Engineer: A tryptophan on one of the target's helices sits amid the binder's side chains. The target is a DNA-binding helix-turn-helix protein from Actinomycetes: MTLNREQALQAFAEPRRRVILELVAENELPAGQISSQFSDVSASAVSQHLRVLKDVGLLVERRDGARRLYRADTDALEELRSYLNDLWASSLKVAQSITEAEHRGDADEQREVG

The starting design is a 65-residue minibinder: SEEERERLFEYYLKPYKIMIKRIKFKSRAEAEVFAALIVEKLKEINPEKAEKLYDELLKIIEENQ

Folding the sequences together gives this model.
Amino acid sequence: MTLNREQALQAFAEPRRRVILELVAENELPAGQISSQFSDVSASAVSQHLRVLKDVGLLVERRDGARRLYRADTDALEELRSYLNDLWASSLKVAQSITEAEHRGDADEQREVG
Amino acid sequence: SEEERERLFEYYLKPYKIMIKRIKFKSRAEAEVFAALIVEKLKEINPEKAEKLYDELLKIIEENQ
């Protein structure tokens, strides 16, 4: 399955959708049980979140008779996590190097003045 | 101590702020995810201060786009 990274990021940015993905990371749950975890979100809003997550490939739907069960797509989540980790690690490394260089520059500047 | 925790919080926050100023985020969604992740990491040091940081981080990102 091909994950569209931008669409997955847009879906992942919403905190309620991240909670949903955690709930179903290791369990299949029906929509009603997922909805019961939110006291401040309507059942229709939860259903819309589930549809968005399914459409972008982060969530898998399975029919079990008359009901639908949801589980996180583990491979898709790992792909998204890997992208974010790579960007994070490389960007943080550069930022840390800049911080260290600014510290050395300040020390050299103080030495030349004194 | 509280002073050591505060110093540790600011120590980690400084490179995070530089990081988000330099990233050319491809979308607001990408920026929001990064801001949320920074908050999560800083919560281990000071959860109340970290929770207040989210809006500040988004503002920094918006100002540096």
């Amino acid at each position: 399955m091909t994950l569209n990274r931008e669409q997955a990021l847009q879906a992942f940015a919403e905190p309620r959708r991240r909670v949903i993905l955690e709930l179903v990371a290791e369990n299949e749950l029906p929509a009603g049980q997922i909805s019961s975890q939110f006291s401040d979100v309507s059942a229709s809003a939860v259903s819309q979140h589930l549809r968005v997550l399914k459409d972008v490939g982060l969530l898998v739907e399975r029919r079990d008779g008359a009901r639908r069960l949801y589980r996180a797509d583990t491979d898709a989540l790992e792909e998204l996590r890997s992208y974010l980790n790579d960007l994070w690690a490389s960007s943080l490394k550069v930022a840390q190097s800049i911080t260290e260089a600014e510290h050395r520059g300040d020390a050299d500047e103080q030495r030349e003045v004194g | 101590s509280e002073e050591e925790r505060e110093r540790l919080f600011e120590y980690y926050l400084k490179p995070y702020k530089i990081m988000i100023k330099r990233i050319k985020f491809k979308s607001r969604a990408e920026a929001e995810v990064f801001a949320a992740l920074i908050v999560e990491k800083l919560k281990e040091i000071n959860p109340e201060k970290a929770e207040k940081l989210y809006d500040e981080l988004l503002k920094i990102i918006e100002e540096n786009q």

How do they meet?

Analyst: The structures and outcomes here all come from prediction, not from the lab. That tryptophan, Trp88, touches Tyr16 and Met19 from the binder's first helix, and Phe34, Leu37, Ile38 and Lys41 from its second. The first helix also lies along the target from Ser91 to Thr99, while the second reaches target Leu9, Phe12 and Ala13.

Engineer: Round one is E30I, in the binder's second helix. What happens?

Analyst: It ranks far lower. Glu30 hydrogen-bonds to target Tyr83, which an isoleucine side chain cannot do. That loss may be the cause, though the variant has no reliable placement to inspect.

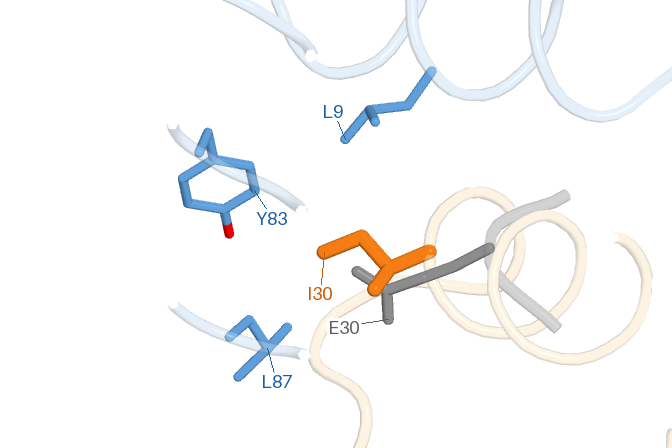
E30I is shown with the old side chain in gray, the new one in orange, and target Leu9, Tyr83 and Leu87 in blue. The close-ups each come from a single predicted structure, whose polar contacts are dashed; the discussion ignores those that don't recur across predictions.

Engineer: What about R22F, in the first helix?

Analyst: It is predicted to be very damaging. Arg22 lies against target Val94 and Ile98, and with phenylalanine the binding arrangement becomes uncertain. Even beside hydrophobic partners, a rigid ring may substitute poorly for a flexible chain with a charged tip.

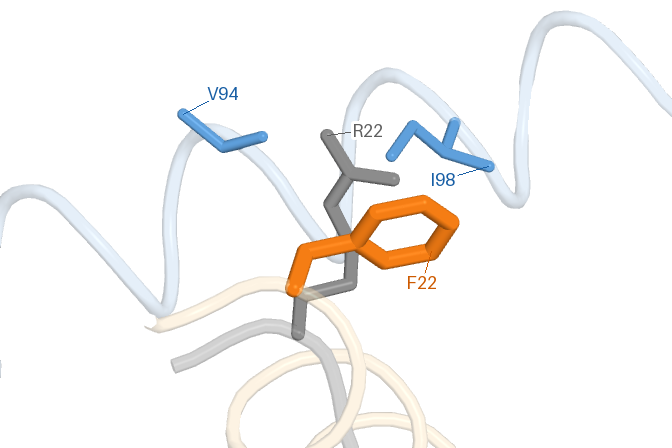
R22F is shown beside target Val94 and Ile98.

Engineer: Round three pairs M19W in the first helix with K26V in the loop.

Analyst: The modelled interaction gets much weaker. Met19 fits against target Trp88, Ser91 and Leu92, while Lys26 only grazes target Tyr83. Tryptophan could crowd the methionine's space, but the variant cannot be placed with confidence, and the replacements' effects are inseparable.

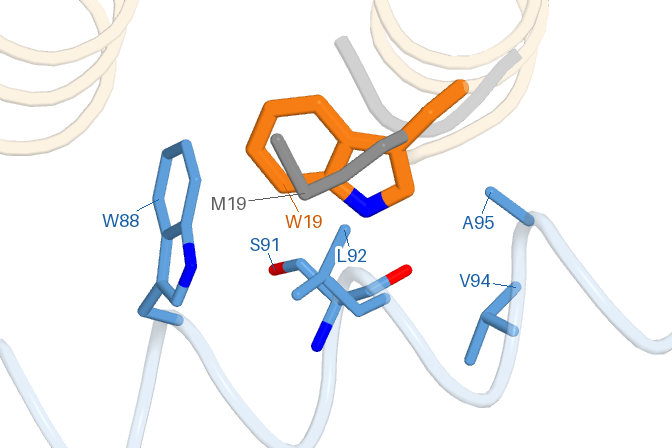
M19W is shown among target Trp88, Ser91, Leu92, Val94 and Ala95.

Engineer: And L37M with K41R, both in the second helix?

Analyst: This pair is predicted to bind much more tightly, and it becomes the working design. Met37 keeps leucine's contact with target Trp88 and adds Leu84, which binder Phe34 stops touching. Arg41 rests against Trp88, as lysine did. Methionine's flexible reach may fill the space better, and arginine's flat charged group may suit the aromatic ring, but neither can be credited alone.

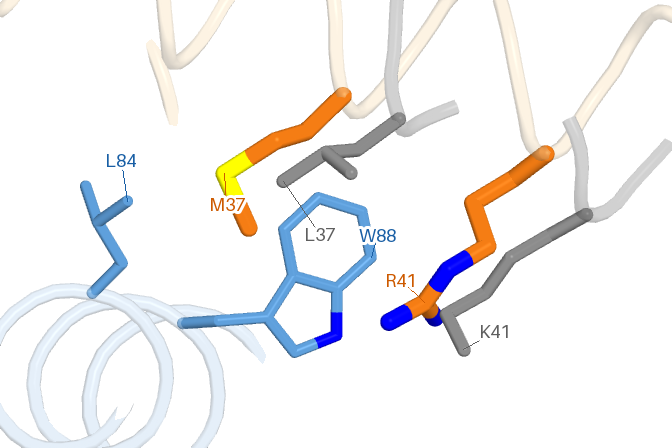
L37M and K41R are shown with target Leu84 and Trp88.

Engineer: From there, round five makes K26R in the loop and F34N in the second helix.

Analyst: The combination is computed to be highly unfavorable. Lys26 hardly meets target Tyr83, whereas Phe34 sits against target Leu87 and Trp88. No dependable arrangement emerges. A small polar asparagine on that hydrophobic patch is the likelier problem, although K26R may contribute.

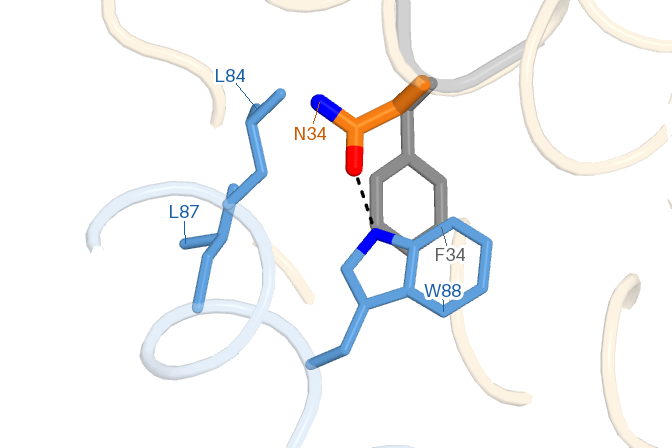
F34N is shown near target Leu84, Leu87 and Trp88.

Engineer: How does I18T fare, in the first helix?

Analyst: It ranks lower. Threonine touches target Ala95 and Ile98 just as isoleucine does, so the contacts do not explain the drop. Perhaps a smaller, more polar side chain covers them less well.

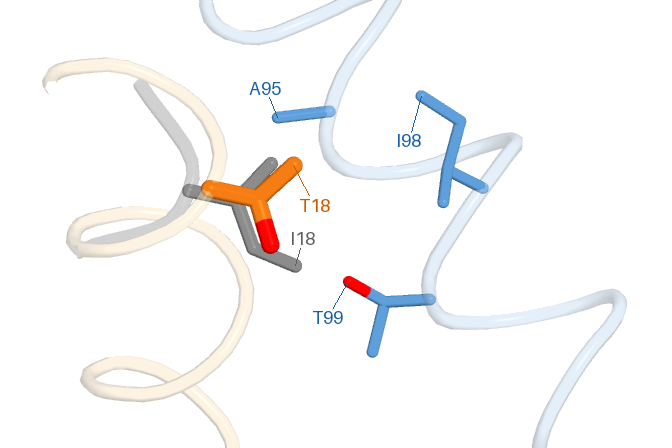
I18T is shown with target Ala95, Ile98 and Thr99.

Engineer: Round seven combines F34L and R41E.

Analyst: It is predicted to bind far more weakly. Leu34 keeps target Trp88 but trades Leu87 for Ser91, and Glu41 still touches Trp88. Elsewhere, binder Ile18 loses target Ala95, and binder Met19 loses Trp88 and Leu92. Removing the ring, reversing the charge, or both may loosen the first helix's fit.

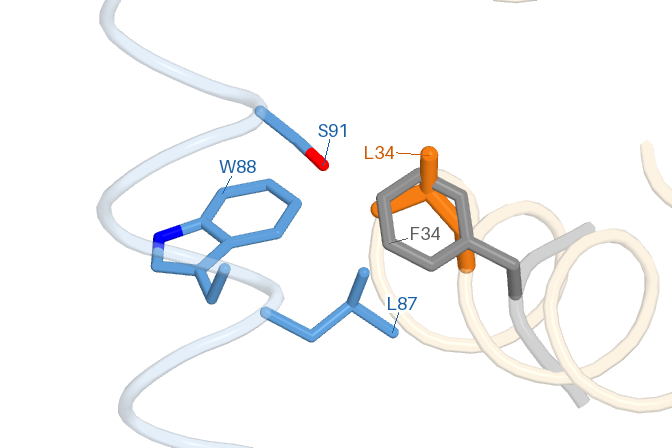
F34L is shown beside target Leu87, Trp88 and Ser91.

Engineer: What of Y16P in the first helix, with I23V in the loop?

Analyst: The modelled interaction gets weaker. The binder shifts, and position 16 keeps target Trp88 but exchanges Leu92 for Ser91. Position 23 leaves target Leu87 and Ser91 for Val94, Arg111, Glu112 and Val113. Binder Pro15 gains Ser91 and Leu92, but Met19 loses Trp88 and Leu92, and binder Glu40 nears the similarly charged target Glu22. Proline may distort the helix, though its effect is not isolated.

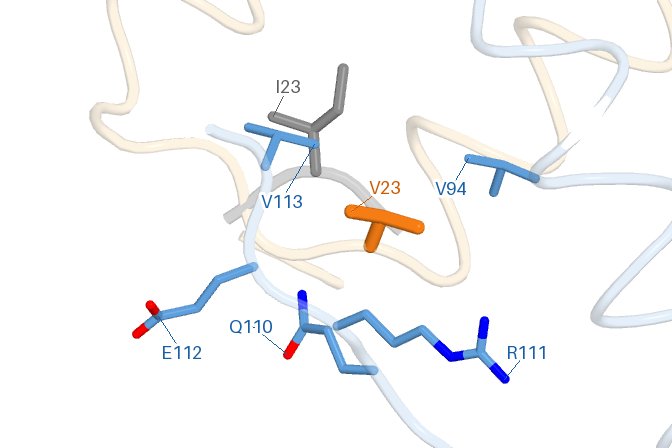
I23V is shown near target Val94, Arg111, Glu112 and Val113, with the old binder laid onto the new pose.

Engineer: Round nine brings K14A in the first helix and E32S in the second.

Analyst: Together they rank far lower. In the working design, Lys14 forms a salt bridge with target Glu102, while alanine merely brushes Thr99. Position 32 skims target Ala13 either way. The lost bridge is one possible cause, and serine's poorer support for a helix is another.

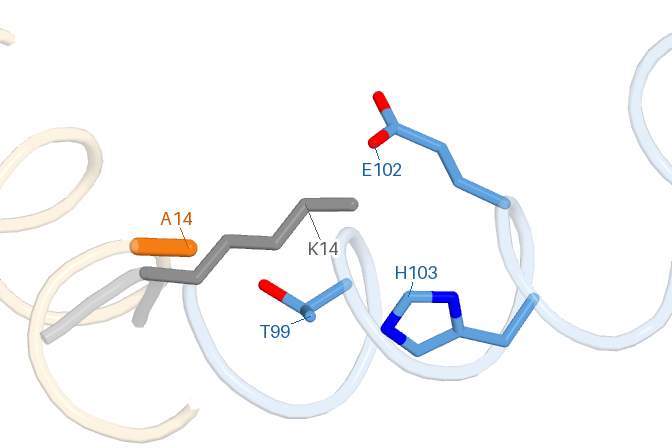
K14A is shown with target Thr99, Glu102 and His103.

Engineer: What does F34W do by itself?

Analyst: It is predicted to be severely damaging. Phenylalanine's fit against target Leu87 and Trp88 gives way to an uncertain placement, suggesting there is little room for a larger ring system.

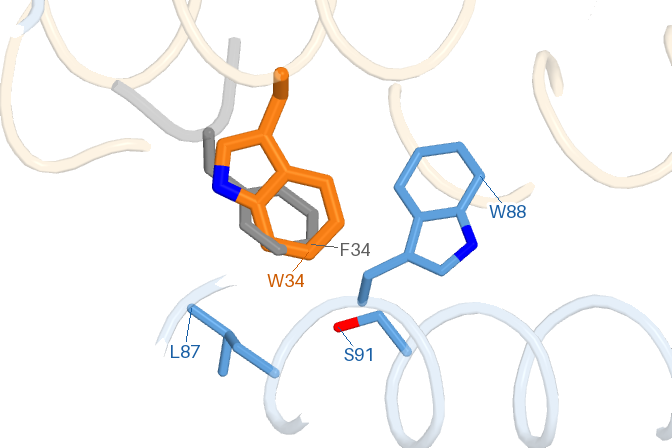
F34W is shown near target Leu87, Trp88 and Ser91.

Engineer: And Y16N together with R41E?

Analyst: That variant is predicted to bind much more weakly. Tyr16 touches target Trp88 and Leu92, and Arg41 also meets Trp88, so both replacements alter the tryptophan's surroundings. The new contacts are unclear. R41E now appears in two unfavorable pairs, which casts suspicion on it without isolating it.

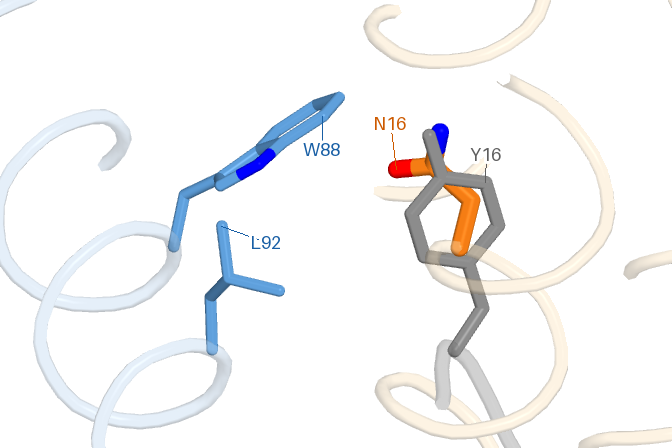
Y16N is shown beside target Trp88 and Leu92.

Engineer: Round twelve has S27D in the loop and A36E in the second helix.

Analyst: This is computed to be strongly unfavorable. Ser27 hydrogen-bonds to target Glu6, and Ala36 lies at the fringe of target Arg18. Aspartate might repel Glu6, but without a trustworthy arrangement or separate variants, that remains an inference.

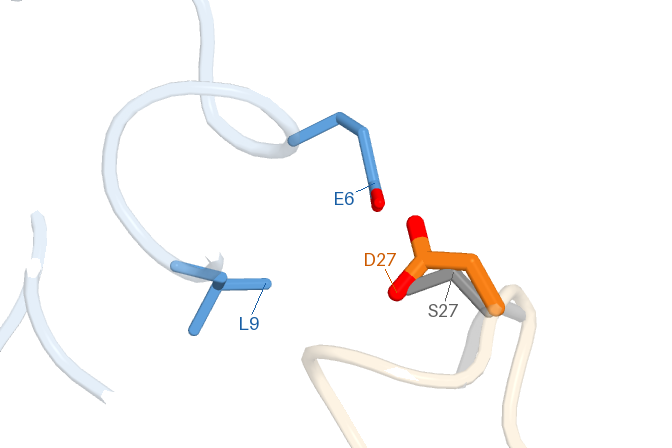
S27D is shown near target Glu6 and Leu9, with the variant laid onto the earlier design's pose.

Engineer: How about E30R?

Analyst: It ranks far below the working design. Glu30 rests against target Leu9 and Tyr83 and hydrogen-bonds to the latter, while the arginine variant's position is unresolved. Since isoleucine also ranks far lower here, the site probably favors a hydrogen-bond acceptor of glutamate's size.

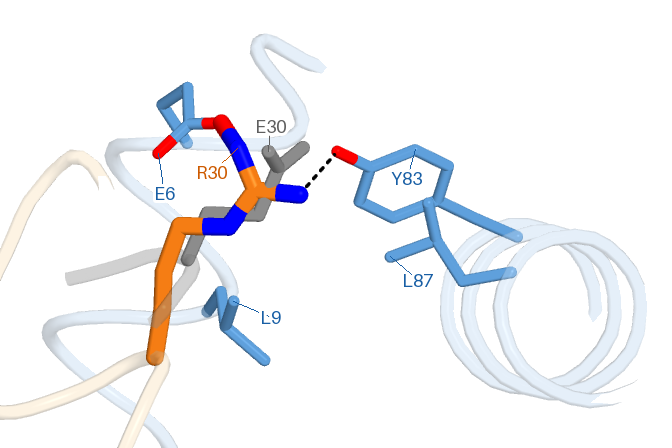
E30R is shown among target Glu6, Leu9, Tyr83 and Leu87.

Engineer: Round fourteen is F34Y.

Analyst: The modelled interaction gets far weaker. Tyrosine adds only a hydroxyl to the ring that meets target Leu87 and Trp88, yet no convincing complex results. Burying that polar group may be costly. Together with the other replacements here, this suggests a snug, nonpolar space.

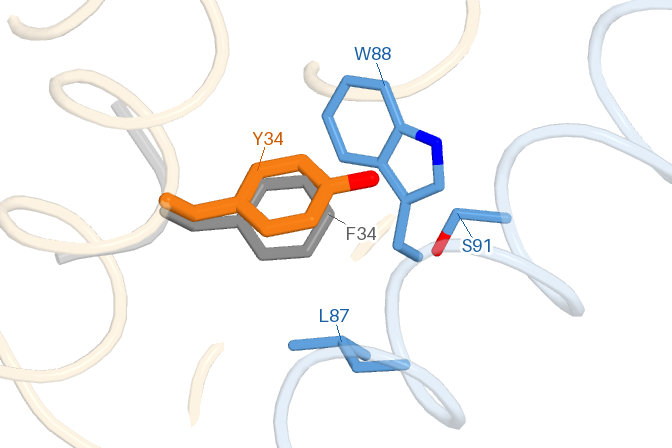
F34Y is shown with target Leu87, Trp88 and Ser91.

Engineer: What about P15L, in the first helix?

Analyst: It is predicted to be advantageous, and it joins L37M and K41R in the working design. Just before this replacement, Pro15 touches only target Ala95, whereas leucine also reaches Leu92 and Gln96. The broader hydrophobic contact probably helps, and removing proline may steady the helix.

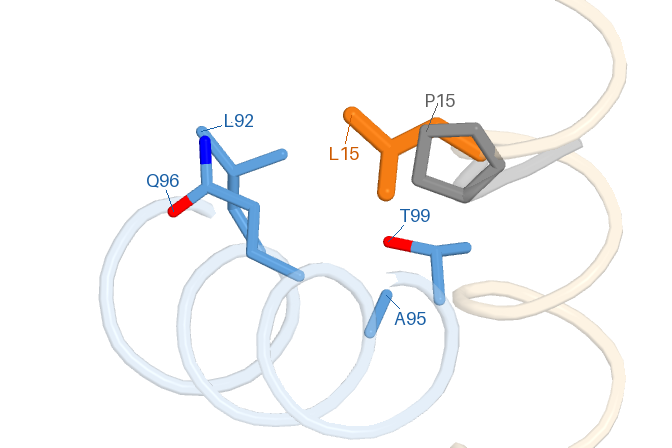
P15L is shown beside target Leu92, Ala95, Gln96 and Thr99.

Engineer: Round sixteen makes L15E and I18P in that same helix.

Analyst: The pair ranks much lower. Leu15 covers target Leu92, Ala95 and Gln96, and Ile18 meets Ala95, but the variant cannot be positioned reliably. A charge on that largely nonpolar patch, a proline within the helix, or both could be responsible.

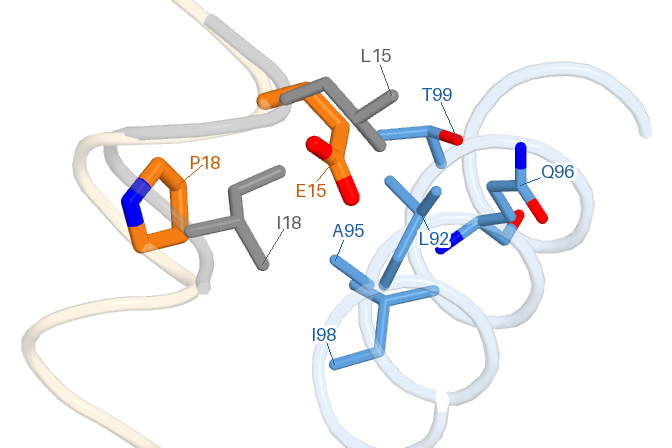
L15E and I18P are shown near target Leu92, Ala95, Gln96 and Ile98, with the variant laid onto the earlier design's pose.

Engineer: And K14E?

Analyst: It is predicted to be tolerated, ranking about the same, so the working design keeps lysine. The salt bridge to target Glu102 disappears, and glutamate finds no consistent partner. The bridge therefore seems dispensable, and its loss alone is unlikely to explain round nine.

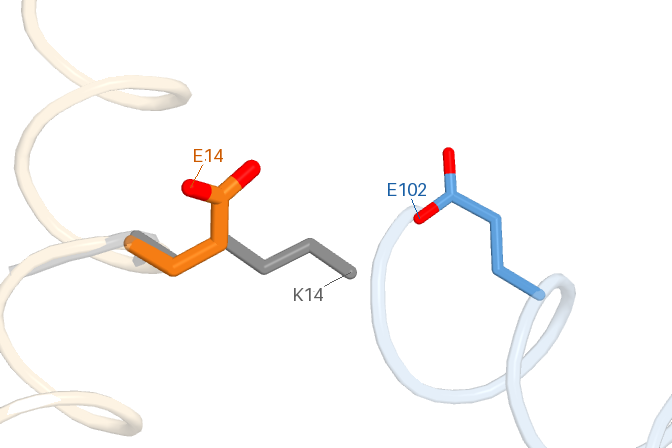
K14E is shown with target Glu102.

Engineer: Which design is best overall?

Analyst: The one carrying P15L, L37M and K41R, which ranks far higher than the start and has a confidently predicted interface: SEEERERLFEYYLKLYKIMIKRIKFKSRAEAEVFAAMIVERLKEINPEKAEKLYDELLKIIEENQ

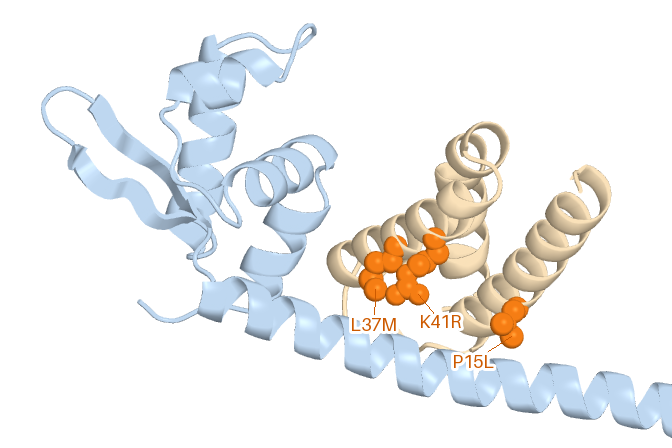
The whole final complex is shown with the target in pale blue, the binder in pale orange, and the P15L, L37M and K41R side chains as orange spheres.

Engineer: What does this target want from a binder?

Analyst: The predictions favor surrounding target Trp88 with binder Tyr16, Met19, Phe34, Met37, Ile38 and Arg41, a mostly hydrophobic set. Phenylalanine is preferred at 34, where every variant with a larger, smaller or more polar residue ranks far lower. Met37 and Arg41 are favored as a pair.

Along the first helix, the predictions favor nonpolar leucine at 15 and isoleucine at 18 near target Ala95, and a long, flexible arginine at 22 against target Val94 and Ile98. They also favor binder Glu30 hydrogen-bonding to target Tyr83 and, less certainly, binder Ser27 to target Glu6. The charge at binder position 14 appears to matter little.

They argue against an aromatic ring at 22, a small polar residue at 18, and isoleucine or arginine at 30. From paired replacements only, they also caution against tryptophan at 19, asparagine at 16, proline at 16 or 18, and acidic residues at 15, 27 or 41.